# Side-chain replacements in a minibinder against a flavin reductase family protein

The target was a flavin reductase family protein from Actinomycetota.

Target sequence: MDVTELGGFAAGGRPVGPGGRQTDEQDDLQRRSAPTIDTARYREVLGHFATGVAVVTTADDDGPAGFTCQAFNALSLEPALVVFAPSRMSLTWPRIETTRVFCGNILSESQEALGRVFATKSDRKFEGVGWRPGTTGSPILHDALAWVECRLEVAHDGGDHLVAIGRVLDMGVGKGHPLVFYRGGFGRFEA

Starting binder sequence: KISFSFSSSNLSIKDLSRDLEGLEKQAKDASPAEVSKAVRDYFEEIIKNNPDFKLVEYLKRQLDYLKDKSDEQVADMFLSEI

Folding the sequences together gives this model.
Amino acid sequence: MDVTELGGFAAGGRPVGPGGRQTDEQDDLQRRSAPTIDTARYREVLGHFATGVAVVTTADDDGPAGFTCQAFNALSLEPALVVFAPSRMSLTWPRIETTRVFCGNILSESQEALGRVFATKSDRKFEGVGWRPGTTGSPILHDALAWVECRLEVAHDGGDHLVAIGRVLDMGVGKGHPLVFYRGGFGRFEA
Amino acid sequence: KISFSFSSSNLSIKDLSRDLEGLEKQAKDASPAEVSKAVRDYFEEIIKNNPDFKLVEYLKRQLDYLKDKSDEQVADMFLSEI
């Protein structure tokens, strides 16, 4: 087996920066390896950033699918984009990769139980759950505080998660107040 | 101790979800090493025995990602809601 095209060509990336343009402080920072961050501390600190709660849904020939996501946000006004971070362990994400469509269902405070169920690996998440298909076919959950139907634009690596970007196709609001996620627990917004 | 049964031929997404739900329930009382081994062994078995499974390439990518992760990291990813 001849392998002369190996290795050296694949490793051809060489970001040769001009060494004389960086300060000594910048060079020192570039050389430092990142510290190991304790996972429990990471969660404690980042959990202080209170969020809403979303259930991101899609549907295919195997039926509806969805998962609970607290890392769901607005991203861009023009074009209209959203961003969310599915786990690499998600069983819903690969179905979104195939369908190329999804709905972000922003949960109301009355939907804590639903938020808990969609965070599990259950194959019975949709039992007893009211929903209707949107224009993409993705489930729009009954009683959701708001919903955003999207086409999947792109996904990037984000460590143990992905960074998924969607282009907004349609959206709407319902009634109620948001379900809140804060310091690892579900809560309410008090205005 | 984690015990699991592998789905037979003609694996469906529903079968995969049910198997992983079962692993998740057992994993809550298992050590990180036990969880990590169970997750990796399950993915390896599915990939080996189900080359035409709809999500096989997805599972290959996730198994490849996990190859250099610690047992604690794998268990945390499997059980985490983040």

All structures and binding outcomes here were predicted by computation; none was measured.

## I13S and E24N

Replacing I13 and E24, both in the binder's first helix, gave a design predicted to bind more weakly than its parent, the starting binder. I13 had rested against target D62 and R95; serine kept those contacts and added hydrogen bonding to D62. E24 had formed a salt bridge and a backbone hydrogen bond with target K121, which neutral, shorter asparagine only grazed. Binder S17 also lost its hydrogen bonds to the target backbone. These losses may have outweighed serine's gain, and the pair was dropped.

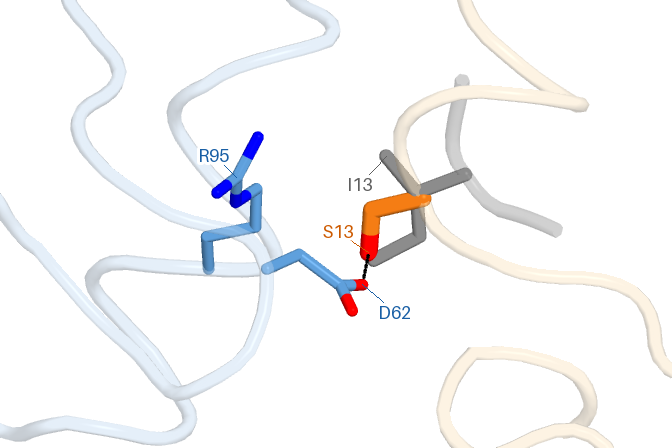
I13S beside target D62 and R95, with the old side chain gray, the new one orange and target residues blue. Each close-up shows one of several predicted models, with close polar atoms joined by dashes; some don't hold up in repeat predictions, and the text doesn't count them.

## Y58E and Y65V

The modelled interface deteriorated with Y58E and Y65V in helix 3, and neither was kept. Y58 had lain against target P94 and hydrogen-bonded to the backbone of R88 and S90. Glutamate retained only the P94 contact and brought a negative charge near target E97. Valine at 65 still met target R88 but lost tyrosine's packing and hydrogen bonds with G159 and D160. Either charge repulsion or the loss of the large rings could have been responsible.

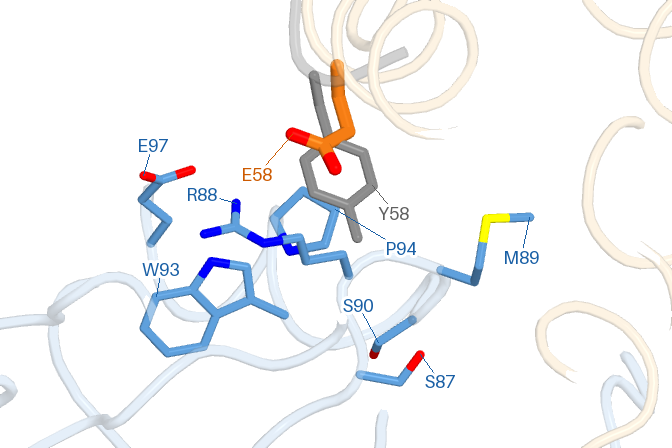
Y58E near target R88, S90, P94 and E97.

## L55H and Y58F

With L55H in a loop and Y58F in helix 3, the design was predicted to bind more tightly and became the parent. Histidine extended leucine's contact with target P94 to R95. Phenylalanine gave up tyrosine's hydrogen bonds but lay against target W93 as well as P94, a nonpolar surface suited to an aromatic ring. Binder I13 gained target L91, while binder K54 lost its salt bridges to target D60 and D62. Broader packing probably paid for the lost polar contacts, though neither replacement was tested alone.

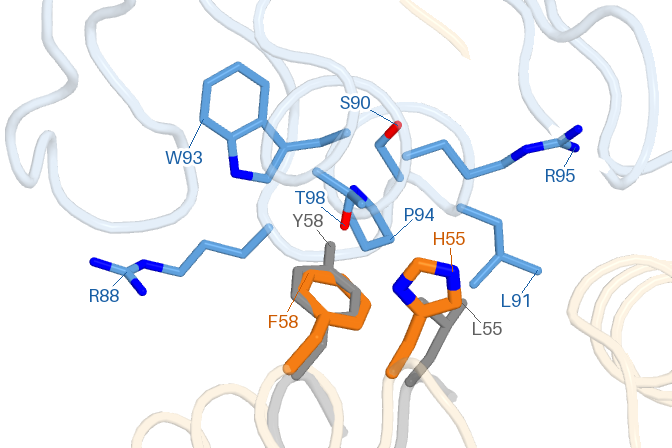
Y58F and L55H beside target W93, P94 and R95.

## S70T

S70T left predicted binding about the same and was not adopted. Neither serine nor threonine at this binder loop position touched the target consistently, so the extra methyl group had little to act on.

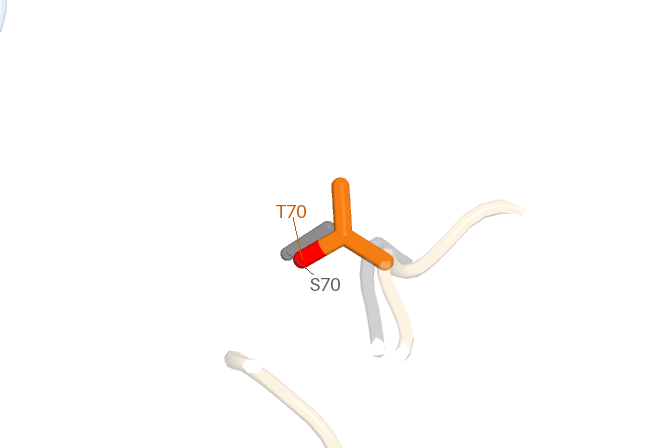
S70T, with no target residue near enough to be drawn.

## K14E

The K14E design was predicted to bind more weakly and was discarded. In helix 1, K14 had only brushed target D62 and D123, but glutamate placed a negative charge close to D62. Binder K54 recovered its salt bridge to that aspartate, while binder I13 lost target L91. Repulsion was a likely cause: a residue with little direct contact can still matter through its charge.

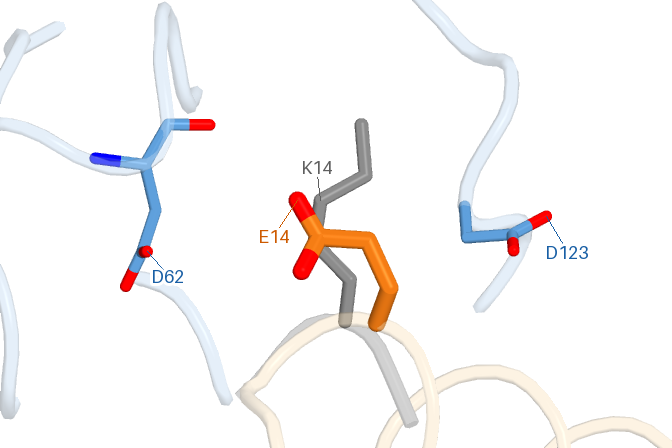
K14E near target D62 and D123.

## R18L and L20E

The modelled interface deteriorated sharply when helix 1 received R18L and L20E, so the parent stood. R18 had formed a salt bridge with target D123, and L20 had nestled against target L91. Neither new residue held a contact, and the binder settled into a different position, losing further contacts through I13, S17 and E21. Both replacements plausibly mismatched their surroundings, with leucine unable to pair with an acid and glutamate poorly suited to a hydrophobic neighbor.

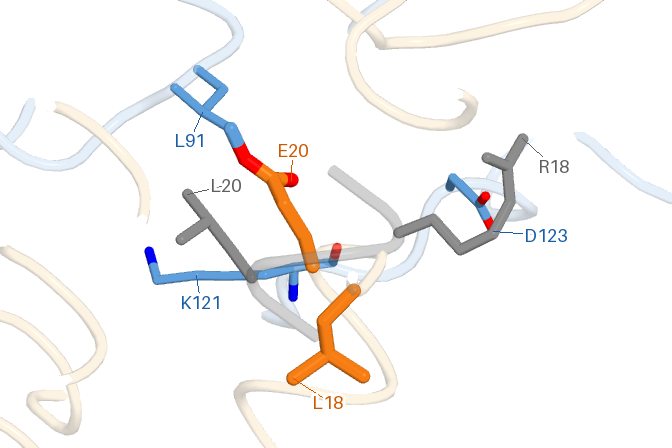
L20E and R18L near target L91, K121 and D123.

## S17I

Predicted binding was essentially unchanged by S17I in helix 1, which was not kept. Serine had touched target D123 and hydrogen-bonded to the backbone of K121. Isoleucine lost that bond, kept D123 and reached target L91, but binder I13 lost L91 in turn. Binder K14 gained a hydrogen bond to the backbone of target D62. The gains and losses apparently cancelled.

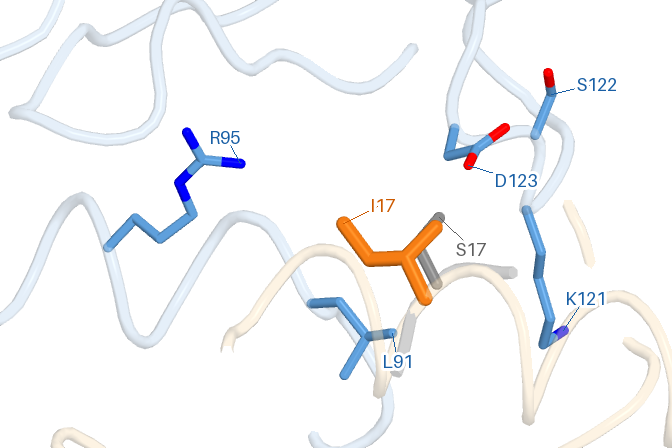
S17I among target L91, K121 and D123.

## E81D

E81D, in the binder's terminal loop, made no clear difference to predicted binding and was set aside. Glutamate had skimmed target A119, whereas aspartate sat more fully against it. An alanine side chain offers an acid no charged partner, which may explain the indifference.

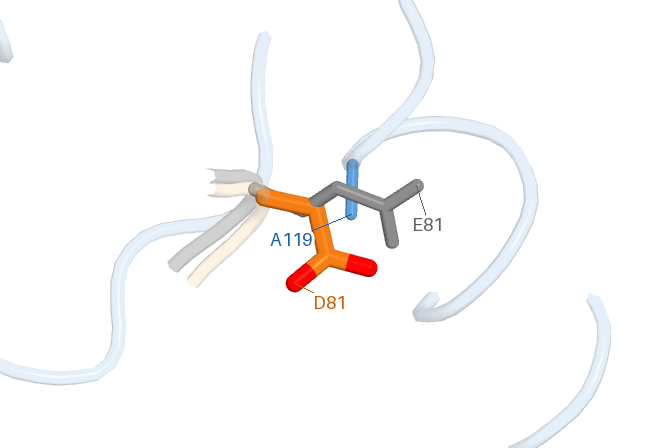
E81D beside target A119.

## L20M and S80N

The design with L20M in helix 1 and S80N in the terminal loop was predicted to bind about as well as the parent, which stayed. Methionine preserved leucine's hydrophobic contact with target L91. Asparagine lost serine's hydrogen bond to target R43, and binder S17 and E24 lost a hydrogen bond and a salt bridge, respectively, to target K121. The contacts did not explain why these losses cost so little.

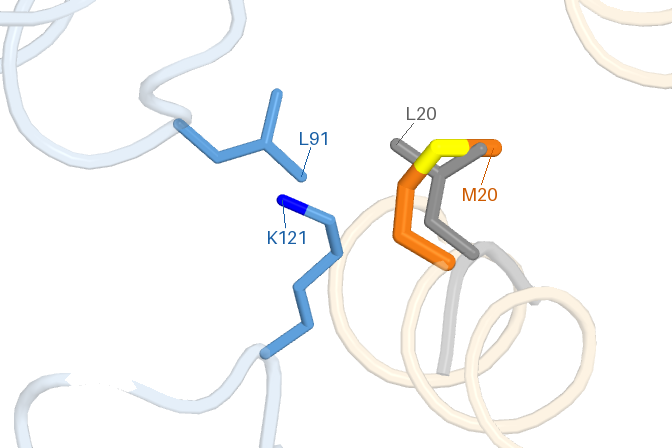
L20M near target L91 and K121.

## S9K and S17I

Combining S9K with S17I left the modelled interface no better or worse, and neither was carried forward. Binder loop position 9 stayed clear of the target with either side chain. I17 again traded the hydrogen bond to target K121 for contact with L91, which binder I13 and L16 both lost. Isoleucine seemed to redistribute the packing around L91 without adding to it.

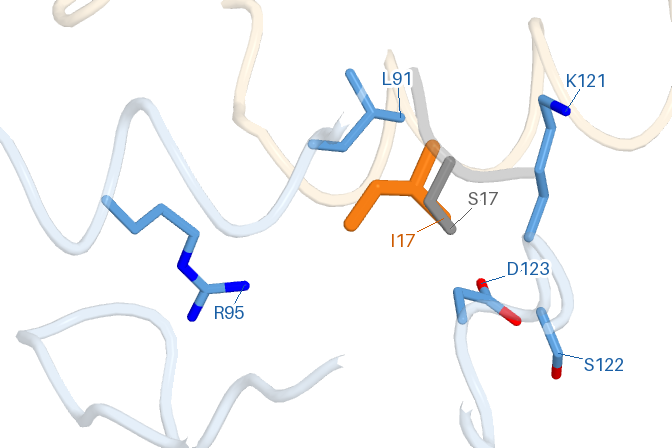
S17I beside target L91, K121 and D123.

## E21D

Shortening E21 to aspartate in helix 1 had no clear effect on predicted binding, and glutamate stayed. Both acids lay against target K121 and S122, but aspartate no longer brought its charge close to target D123. Any relief from repulsion may have been offset by binder L16 losing target L91.

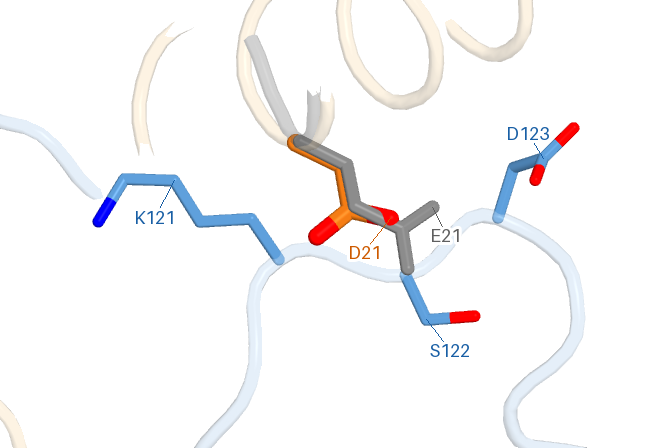
E21D next to target K121, S122 and D123.

## S17I and E81D

Together, S17I and E81D were predicted to bind much like the parent and were not adopted. I17 gave up serine's hydrogen bond and took over from binder I13 at target L91. D81 moved against target A119 as binder I82 left it. In both places, one binder residue appeared simply to stand in for another.

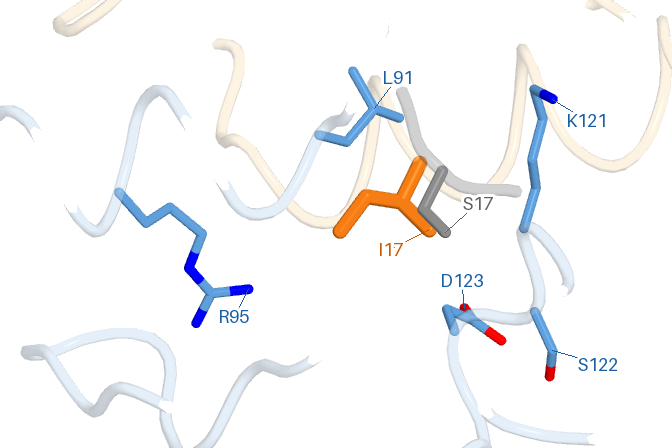
S17I near target L91, K121 and D123.

## Q62L

The modelled interface improved with Q62L in helix 3, and this design, retaining H55 and F58, became the parent. Glutamine had touched target R88 without hydrogen bonding; leucine contacted both R88 and M89. Binder F58 also reached R88, although binder F43 lost M89. Leucine probably suited the methionine and the nonpolar stem of the arginine better than a polar amide did.

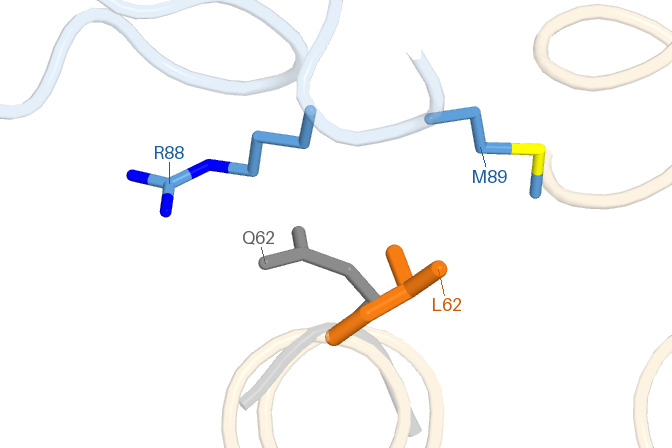
Q62L against target R88 and M89.

## E81D with L62 present

On the new parent, E81D again left predicted binding unchanged and was not retained. Aspartate turned a glancing contact with target A119 into a fuller one, apparently of little value at this end of the binder.

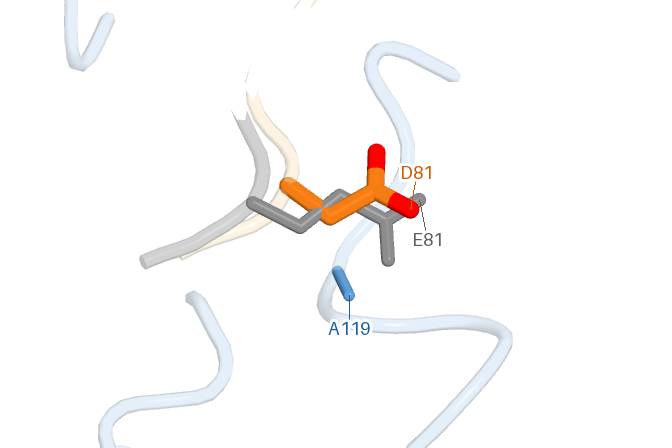
E81D alongside target A119.

## S80N

The modelled interface held level with S80N alone, and serine was kept. Asparagine in the terminal loop leaned against target R43 without reproducing serine's hydrogen bond, suggesting that this bond was dispensable.

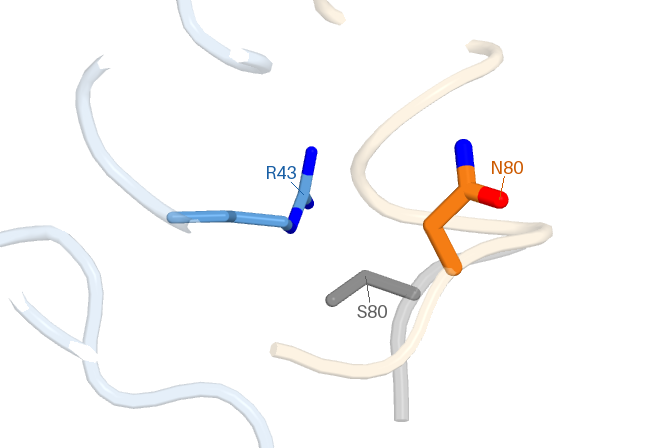
S80N beside target R43.

## I13T and F58E

A design carrying I13T in helix 1 and F58E in helix 3 was predicted to bind more weakly and was dropped. Threonine added a hydrogen bond to target D62 but lost isoleucine's contact with L91. Glutamate kept target P94, lost the ring's contacts with R88 and W93, and approached the similarly charged E97. Binder H55 gained a hydrogen bond to target T98. The new bonds seemingly could not make up for lost nonpolar packing and added repulsion, though the two replacements were not separated.

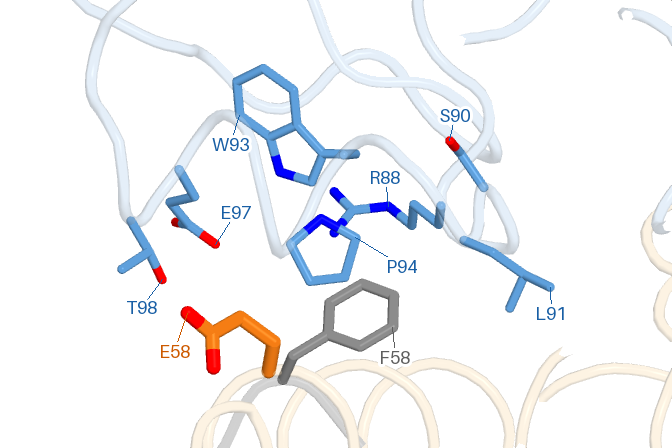
F58E near target R88, W93, P94 and E97.

## E21D with L62 present

Predicted binding again stayed about the same with E21D, so the parent was retained. Aspartate preserved the contacts with target K121 and S122 and withdrew its charge from D123. No other contact loss accompanied it this time, suggesting that the repulsion had been minor.

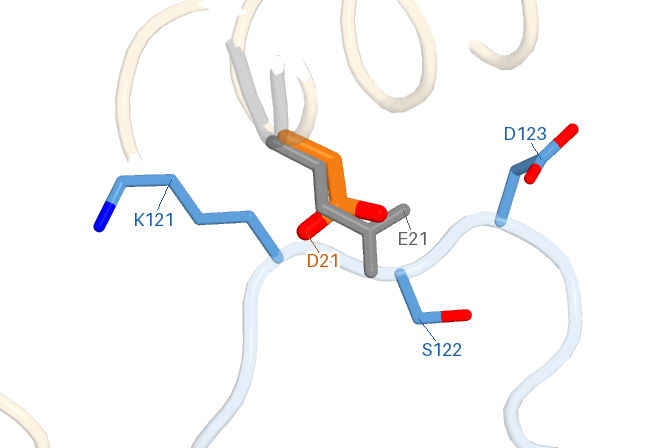
E21D near target K121, S122 and D123.

## The final design

The best design carried L55H, Y58F and Q62L. It was predicted to bind far more tightly than the starting binder, and its interface was modelled with confidence.

Final binder sequence: KISFSFSSSNLSIKDLSRDLEGLEKQAKDASPAEVSKAVRDYFEEIIKNNPDFKHVEFLKRLLDYLKDKSDEQVADMFLSEI

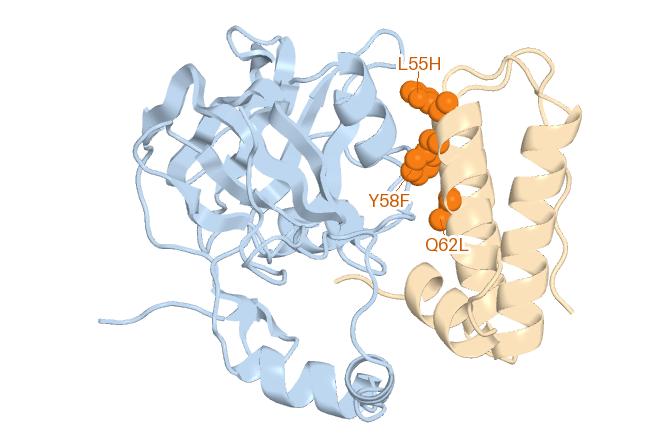
The whole final complex, with the target pale blue, the binder pale orange and the side chains that differ from the start as orange spheres.

## What this target wants from a binder

The predictions favored nonpolar packing along the target stretch from R88 to R95. The clearest case was leucine at binder position 62, against target R88 and M89. Phenylalanine at 58 and histidine at 55 helped as a pair, covering target W93, P94 and R95. Binder I13, L16 and L20 surrounded target L91, and L66, M77 and F78 gathered around target M89. Binder Y65 reached the backbone of target G159 and D160.

Salt bridges accompanied this packing, joining binder R18 to target D123, binder E24 to target K121, binder R61 to target E97 and binder D76 to target R43. None was tested in isolation.

The predictions disfavored glutamate at binder position 14, near target D62. Glutamate at 58, small polar residues at 13, and the replacements E24N, Y65V, R18L and L20E appeared only in paired designs predicted to bind more weakly, so they warrant caution without individual blame. The replacements tried at binder positions 9, 17, 21, 70, 80 and 81 made little predicted difference. Overall, the models favored extending hydrophobic contact while keeping acidic side chains away from target D62 and, less certainly, E97.